Designing an antibody against a flavodoxin-like domain

How does an antibody grip a surface where oily side chains lie among charged ones? Covering nonpolar groups is generally favorable, but a polar group stripped of water needs a new partner. This site, on a flavodoxin-like domain-containing protein from Methanomassiliicoccales, poses both problems across its helices and loops.

The target sequence: MKTLVTYLSLTGNTKKIAEAIYETISEEKEIKPLAEVKDLDDYNFVFIGFPVHQSGPPAKAKKFIESKAKGRKIALFVTHASPPGVPFLEPILVKCKVIADGSDLVGFFNCQGVLAQQVADMLLKMDDPKFQEFGKMRHTTVGHPNAEEVENARIFAKEIIKKI

The starting antibody Fv: VH: EVQLQQSGAELVKPGASVKLSCTASGFTFTYYYAHWVKQRPEQGLEWIGRIDDGIGDLRYDPKFQGKATITADTSSNSAYLQVSSLTSEDTAVYYCARSPYLPPGMNYWGQGTSVTVSS VL: DIQMTQTTSSLSASLGDRVTISCRASQDIYNFLNWYQQKPDGTVKLLIYYASSLYSGVPSRFSGSGSGTDYSLTISNLEQEDVATYFCQQTLDDVWTFGGGTKLEIK

All structures and outcomes here are computed rather than measured, with each effect judged by comparing predicted interfaces. H: and L: mark the binder's heavy and light chains, each numbered sequentially, and target residues have no prefix. Each variant is built on and compared with the running best, initially the starting design.

Q: What does L:Y30L + L:Y50W do in CDR-L1 and CDR-L2?

A: It ranks far worse. L:Y30 normally lies against V94 and V98 and hydrogen bonds to D101, while L:Y50 covers P91. Leucine cannot make that bond, and tryptophan needs more room. Either could matter, but the variant has no reliable pose to inspect.

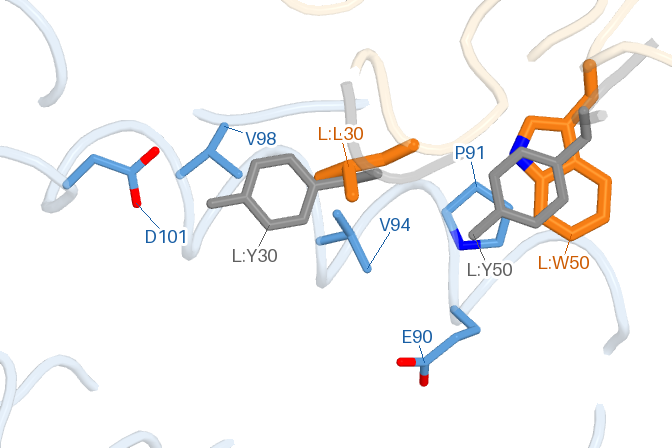
L:Y30L + L:Y50W near P91, V94, V98 and D101, with old side chains gray, new ones orange and target residues blue. Here and below, any dashes link polar atoms that lie close in one sampled model; the discussion ignores those that don't recur across predictions.

Q: How about H:L58I + L:D94S, in CDR-H2 and CDR-L3?

A: This scores below the start, with uncertain placement. H:L58 has no steady contact, whereas L:D94 forms a salt bridge with K62, so the lost charge is the likelier cause.

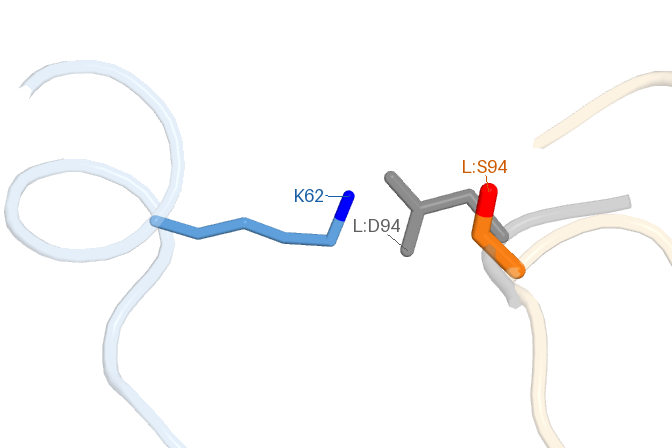
L:D94S beside K62.

Q: And L:Y30R + L:D94G?

A: The pair ranks far worse. Arginine could in principle pair with D101, but no dependable pose supports that. The ring against the valines and the charge facing K62 are both gone.

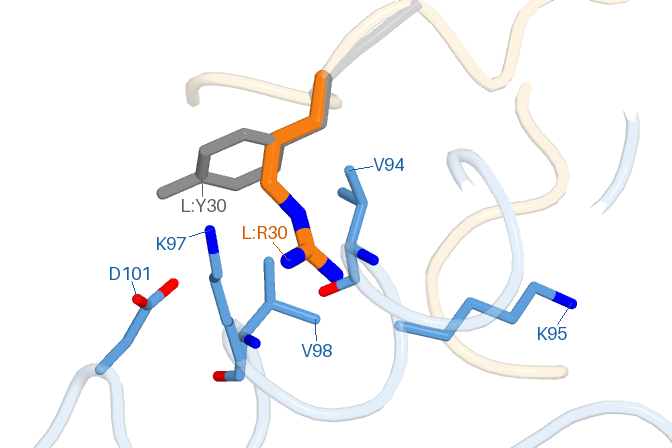
L:Y30R, overlaid on the earlier pose, near V94, V98 and D101.

Q: What follows from L:F32V + L:Y49S, in CDR-L1 and the framework?

A: It ranks worse and cannot be placed with confidence. L:F32 rests on P91, V94 and K95, a helical patch that valine is probably too short to span. L:Y49 has no steady contact, though its replacement could act indirectly.

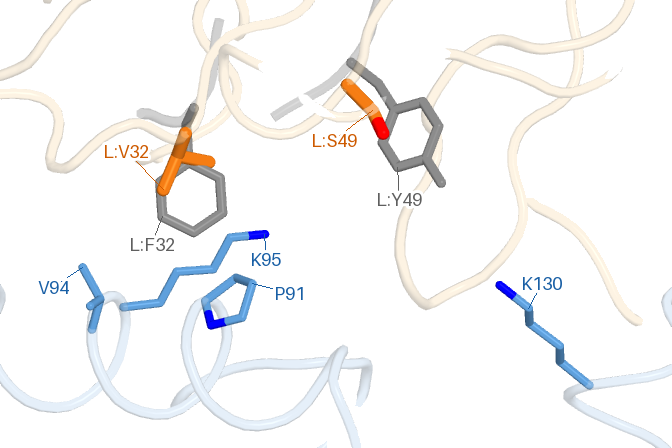
L:F32V + L:Y49S with P91, V94, K95 and K130.

Q: How does H:Y32K + H:P100L + H:L102W + L:L92E fare, across CDR-H1, CDR-H3 and CDR-L3?

A: It scores below the start. There, H:Y32 touches M126 and hydrogen bonds to D127, H:P100 meets F131, H:L102 nestles among S55, I92 and F131, and L:L92 grazes K95 and V98. New charge and bulk may disturb these contacts, but the unresolved pose identifies no culprit.

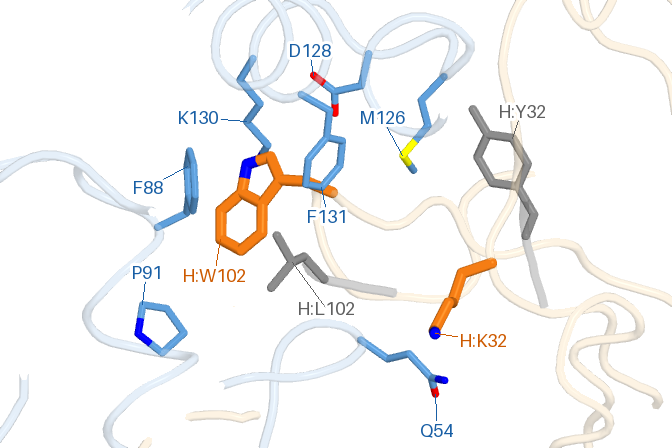
H:L102W + H:Y32K, overlaid on the earlier pose, near F88, P91, M126 and F131.

Q: What about H:Y33F + H:R98T, in CDR-H1 and CDR-H3?

A: Its ranking is worse, and its geometry unclear. H:Y33 only brushes Q54, but H:R98 makes a salt bridge with D127. Neutral threonine cannot replace that pairing, which plausibly explains the drop.

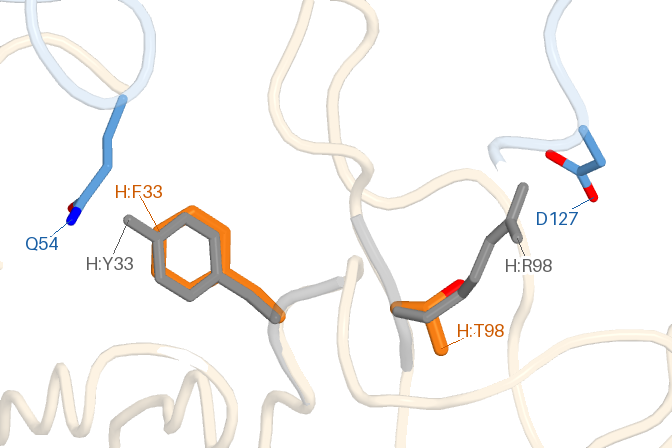
H:Y33F + H:R98T, overlaid on the earlier pose, with Q54 and D127.

Q: Where does the acidic set H:Y101E + L:Y30D + L:T91D + L:D94E land?

A: Far below the start, with no trustworthy pose. It removes the rings of H:Y101, against M122, and L:Y30, against the valines. L:T91 only skims K95, and L:D94E keeps its charge. Lost nonpolar contact and repulsion between L:D30 and D101 may both contribute.

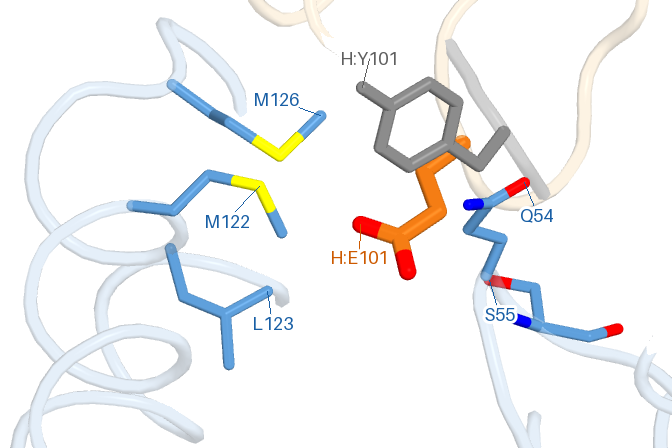
H:Y101E, overlaid on the earlier pose, near Q54, S55 and M122.

Q: What happens with H:Y32N + L:D94E?

A: The variant ranks worse, and its contacts are uncertain. Asparagine may be too short to reproduce tyrosine's contacts with M126 and D127, while the longer glutamate may meet K62 less comfortably.

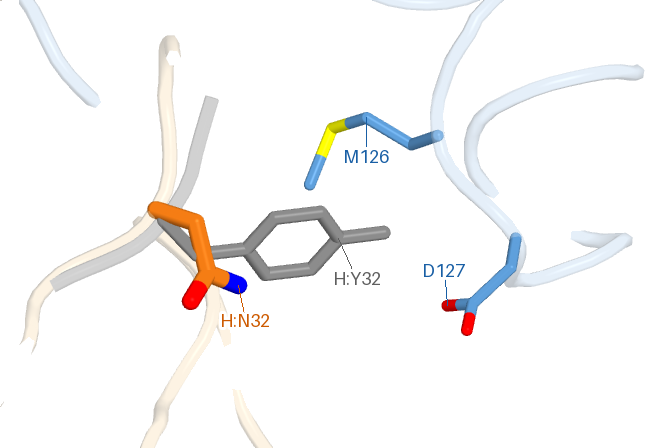
H:Y32N, overlaid on the earlier pose, beside M126 and D127.

Q: How does H:Y31V + H:L102F do, in CDR-H1 and CDR-H3?

A: It ranks better and becomes the running best. H:V31 gives up a hydrogen bond to K125 but still touches that residue and M122, and adds M126. H:F102 keeps leucine's partners, reaches L123 and gains a backbone hydrogen bond with S55, although H:P100 loses F131. Broader nonpolar contact may explain the gain, but neither substitution is tested alone.

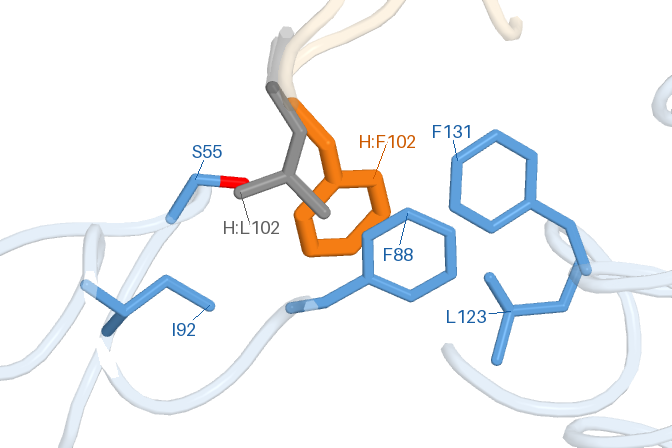
H:L102F among S55, I92, L123 and F131.

Q: And H:T28D + H:P103L, in the same loops?

A: This scores above the running best and is carried forward. Where proline grazes F131, H:L103 settles against F88 and P91, natural partners for a branched hydrocarbon. H:D28 gains only a faint contact with K125, so the leucine seems the likelier contributor. Meanwhile H:F102 trades L123 and F131 for P91, and a backbone hydrogen bond with S55 disappears.

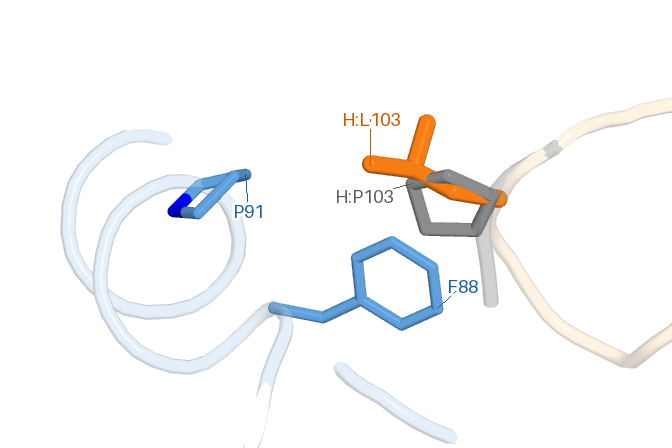
H:P103L beside F88 and P91.

Q: What comes of H:G26R + H:R98G + L:Y30N + L:Y49F?

A: A far worse ranking, without a credible pose. H:G26 and L:Y49 have only glancing contacts, with D127 and F88 respectively. Removing the H:R98 salt bridge and the L:Y30 ring probably costs more.

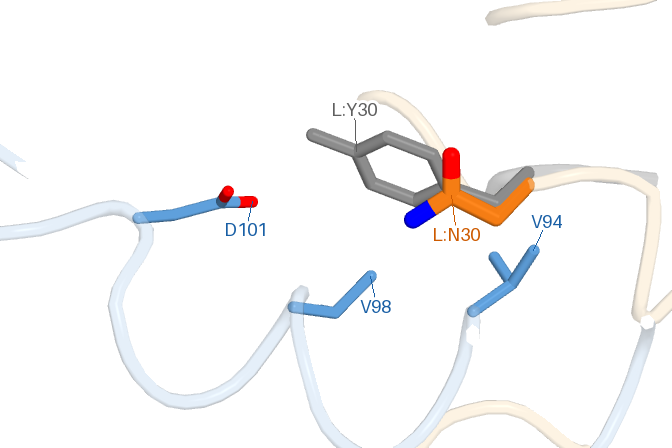
L:Y30N, overlaid on the earlier pose, near V94, V98 and D101.

Q: How does H:F102L + L:L92F compare?

A: It scores below the running best. H:L102 retains S55, I92 and K95 but loses P91, while L:F92 touches V98 just as leucine does. The larger light-chain residue finds no new partner, but the contacts do not settle which substitution is responsible.

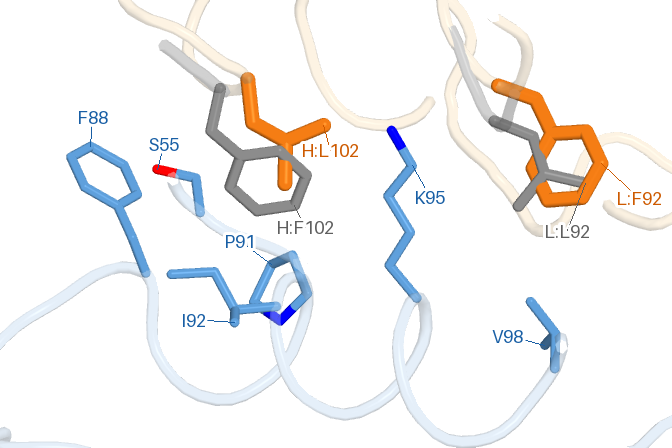
H:F102L + L:L92F with S55, P91, I92, K95 and V98.

Q: What is the effect of H:R98L + L:Y30K?

A: It ranks far worse. H:L98 loses the bridge to D127, and L:K30 still lies along V94 and V98 but makes no bond to D101. The pose shifts toward Q54, Q118 and V119, as CDR-H1 lets go of its packing on K125 and M126. This suggests that the lost polar links help position the antibody.

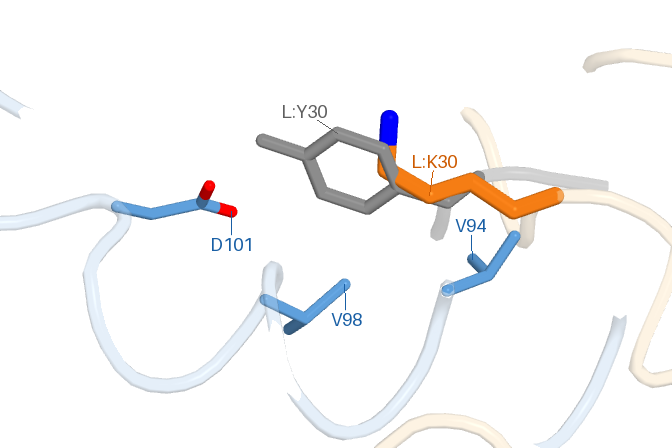
L:Y30K near V94, V98 and D101.

Q: Where does H:D52F + H:L58I + H:Y101T + H:F102L land, in CDR-H2 and CDR-H3?

A: Above the running best, which it replaces. H:T101 leaves M122 to touch Q54 and hydrogen bond to S55, so a small hydroxyl side chain may suit this polar loop. H:L102 keeps S55 and K95 but loses P91 and I92. Neither CDR-H2 position has steady contact before or after. H:F102L has now appeared in both a better and a worse variant, so its own effect remains open.

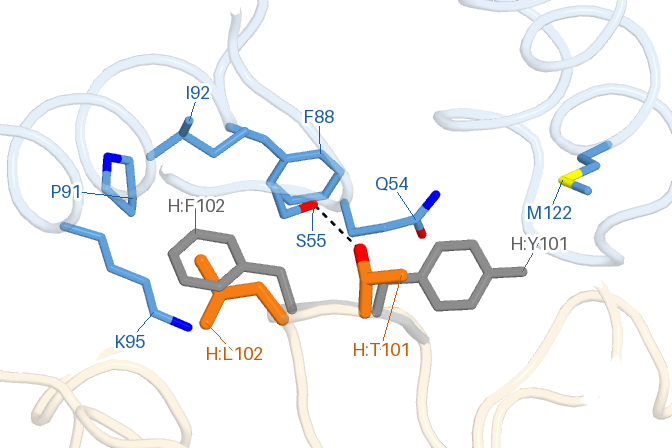
H:F102L + H:Y101T with Q54, S55, P91, I92, K95 and M122.

Q: What about H:R59Y + H:N107H, also in those loops?

A: It ranks about the same and is not kept. Neither position engages the target steadily, with either side chain.

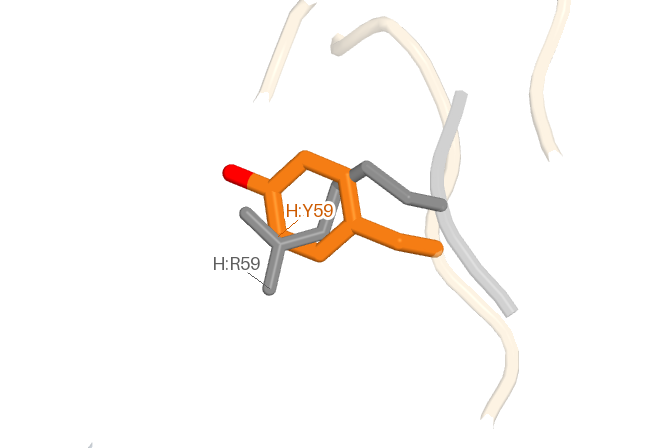
H:R59Y, with no target residue close enough to draw.

Q: How does H:D53Q + H:P104L fare?

A: It scores roughly level, so the running best stays. H:Q53, like the aspartate, has no steady partner. Unlike proline, H:L104 reaches F131, as H:T101 now does, and CDR-L3 gains polar links to K95 and K62. These gains may be offset because H:T101 and H:L102 lose S55, and H:V31 loses M126.

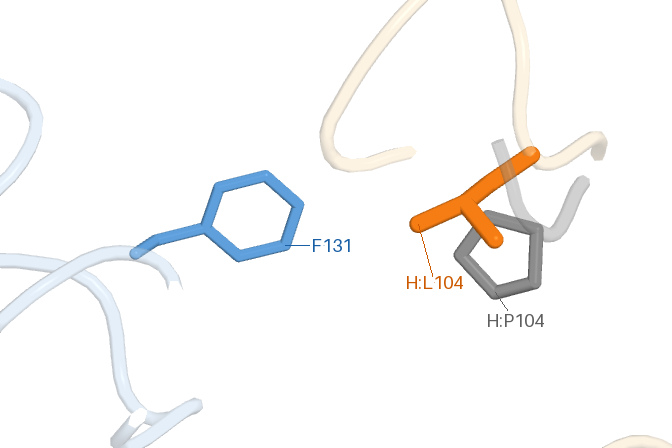
H:P104L beside F131.

Q: And H:R59Y + H:P104L together?

A: The ranking is essentially unchanged, and neither is adopted. H:Y59 stays out of contact. H:L104 meets F88 and F131, H:L103 adds S55 and I92, and H:T101 adds F131. However, H:T101 loses its S55 hydrogen bond and H:L102 leaves S55 and K95, so the loop appears merely to exchange contacts.

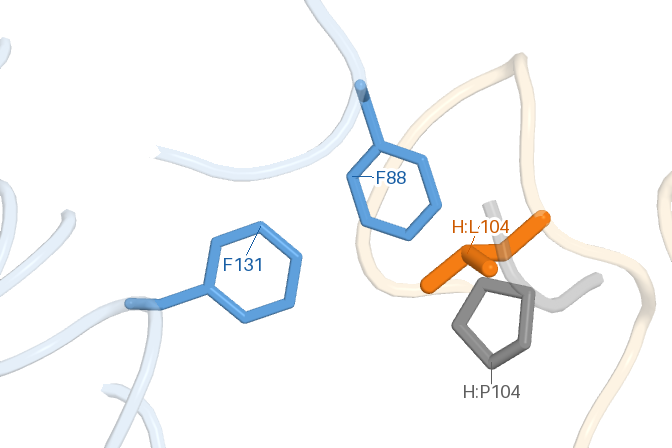
H:P104L beside F88 and F131.

The best design overall carries H:T28D + H:Y31V + H:D52F + H:L58I + H:Y101T + H:P103L, with H:L102 restored and the light chain unchanged. It ranks far better than the start, and its interface is confidently predicted.

Its sequence: VH: EVQLQQSGAELVKPGASVKLSCTASGFDFTVYYAHWVKQRPEQGLEWIGRIFDGIGDIRYDPKFQGKATITADTSSNSAYLQVSSLTSEDTAVYYCARSPTLLPGMNYWGQGTSVTVSS VL: DIQMTQTTSSLSASLGDRVTISCRASQDIYNFLNWYQQKPDGTVKLLIYYASSLYSGVPSRFSGSGSGTDYSLTISNLEQEDVATYFCQQTLDDVWTFGGGTKLEIK

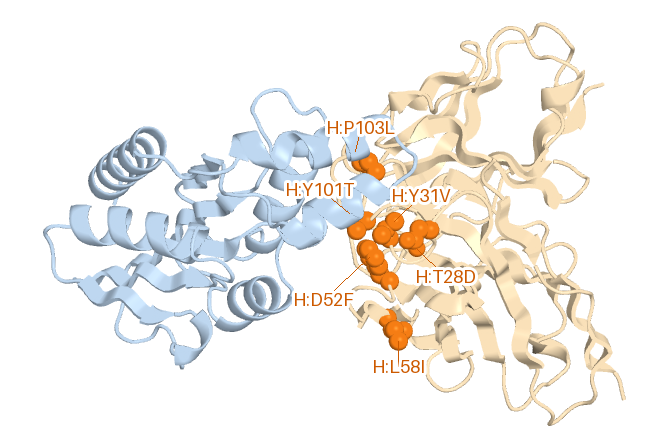
The final complex, with the target pale blue, the binder pale orange and side chains that differ from the start as orange spheres.

What, then, does this target want? The predictions favor aromatic rings along the helix from E90 to V98: L:Y30 on the valines with its bond to D101, L:F32 on P91, V94 and K95, and L:Y50 on P91 with a bond to E90. L:L92 adds contact with V98. Around M122, M126 and D127, they favor nonpolar H:V31 and H:P100, hydrogen-bonding H:Y32 and positive H:R98. Elsewhere they favor small, polar H:T101 at S55, and hydrophobic H:I55 at Q54, H:L102 at S55 and K95, and H:L103 at F88 and P91.

The predictions argue most strongly against replacing L:Y30, a change shared by every variant that ranks far worse. Variants replacing H:R98, H:Y32, L:F32 or L:D94 also fall, although the L:D94 salt bridge is not among the final contacts. Since substitutions always come in groups, each of these preferences remains an inference.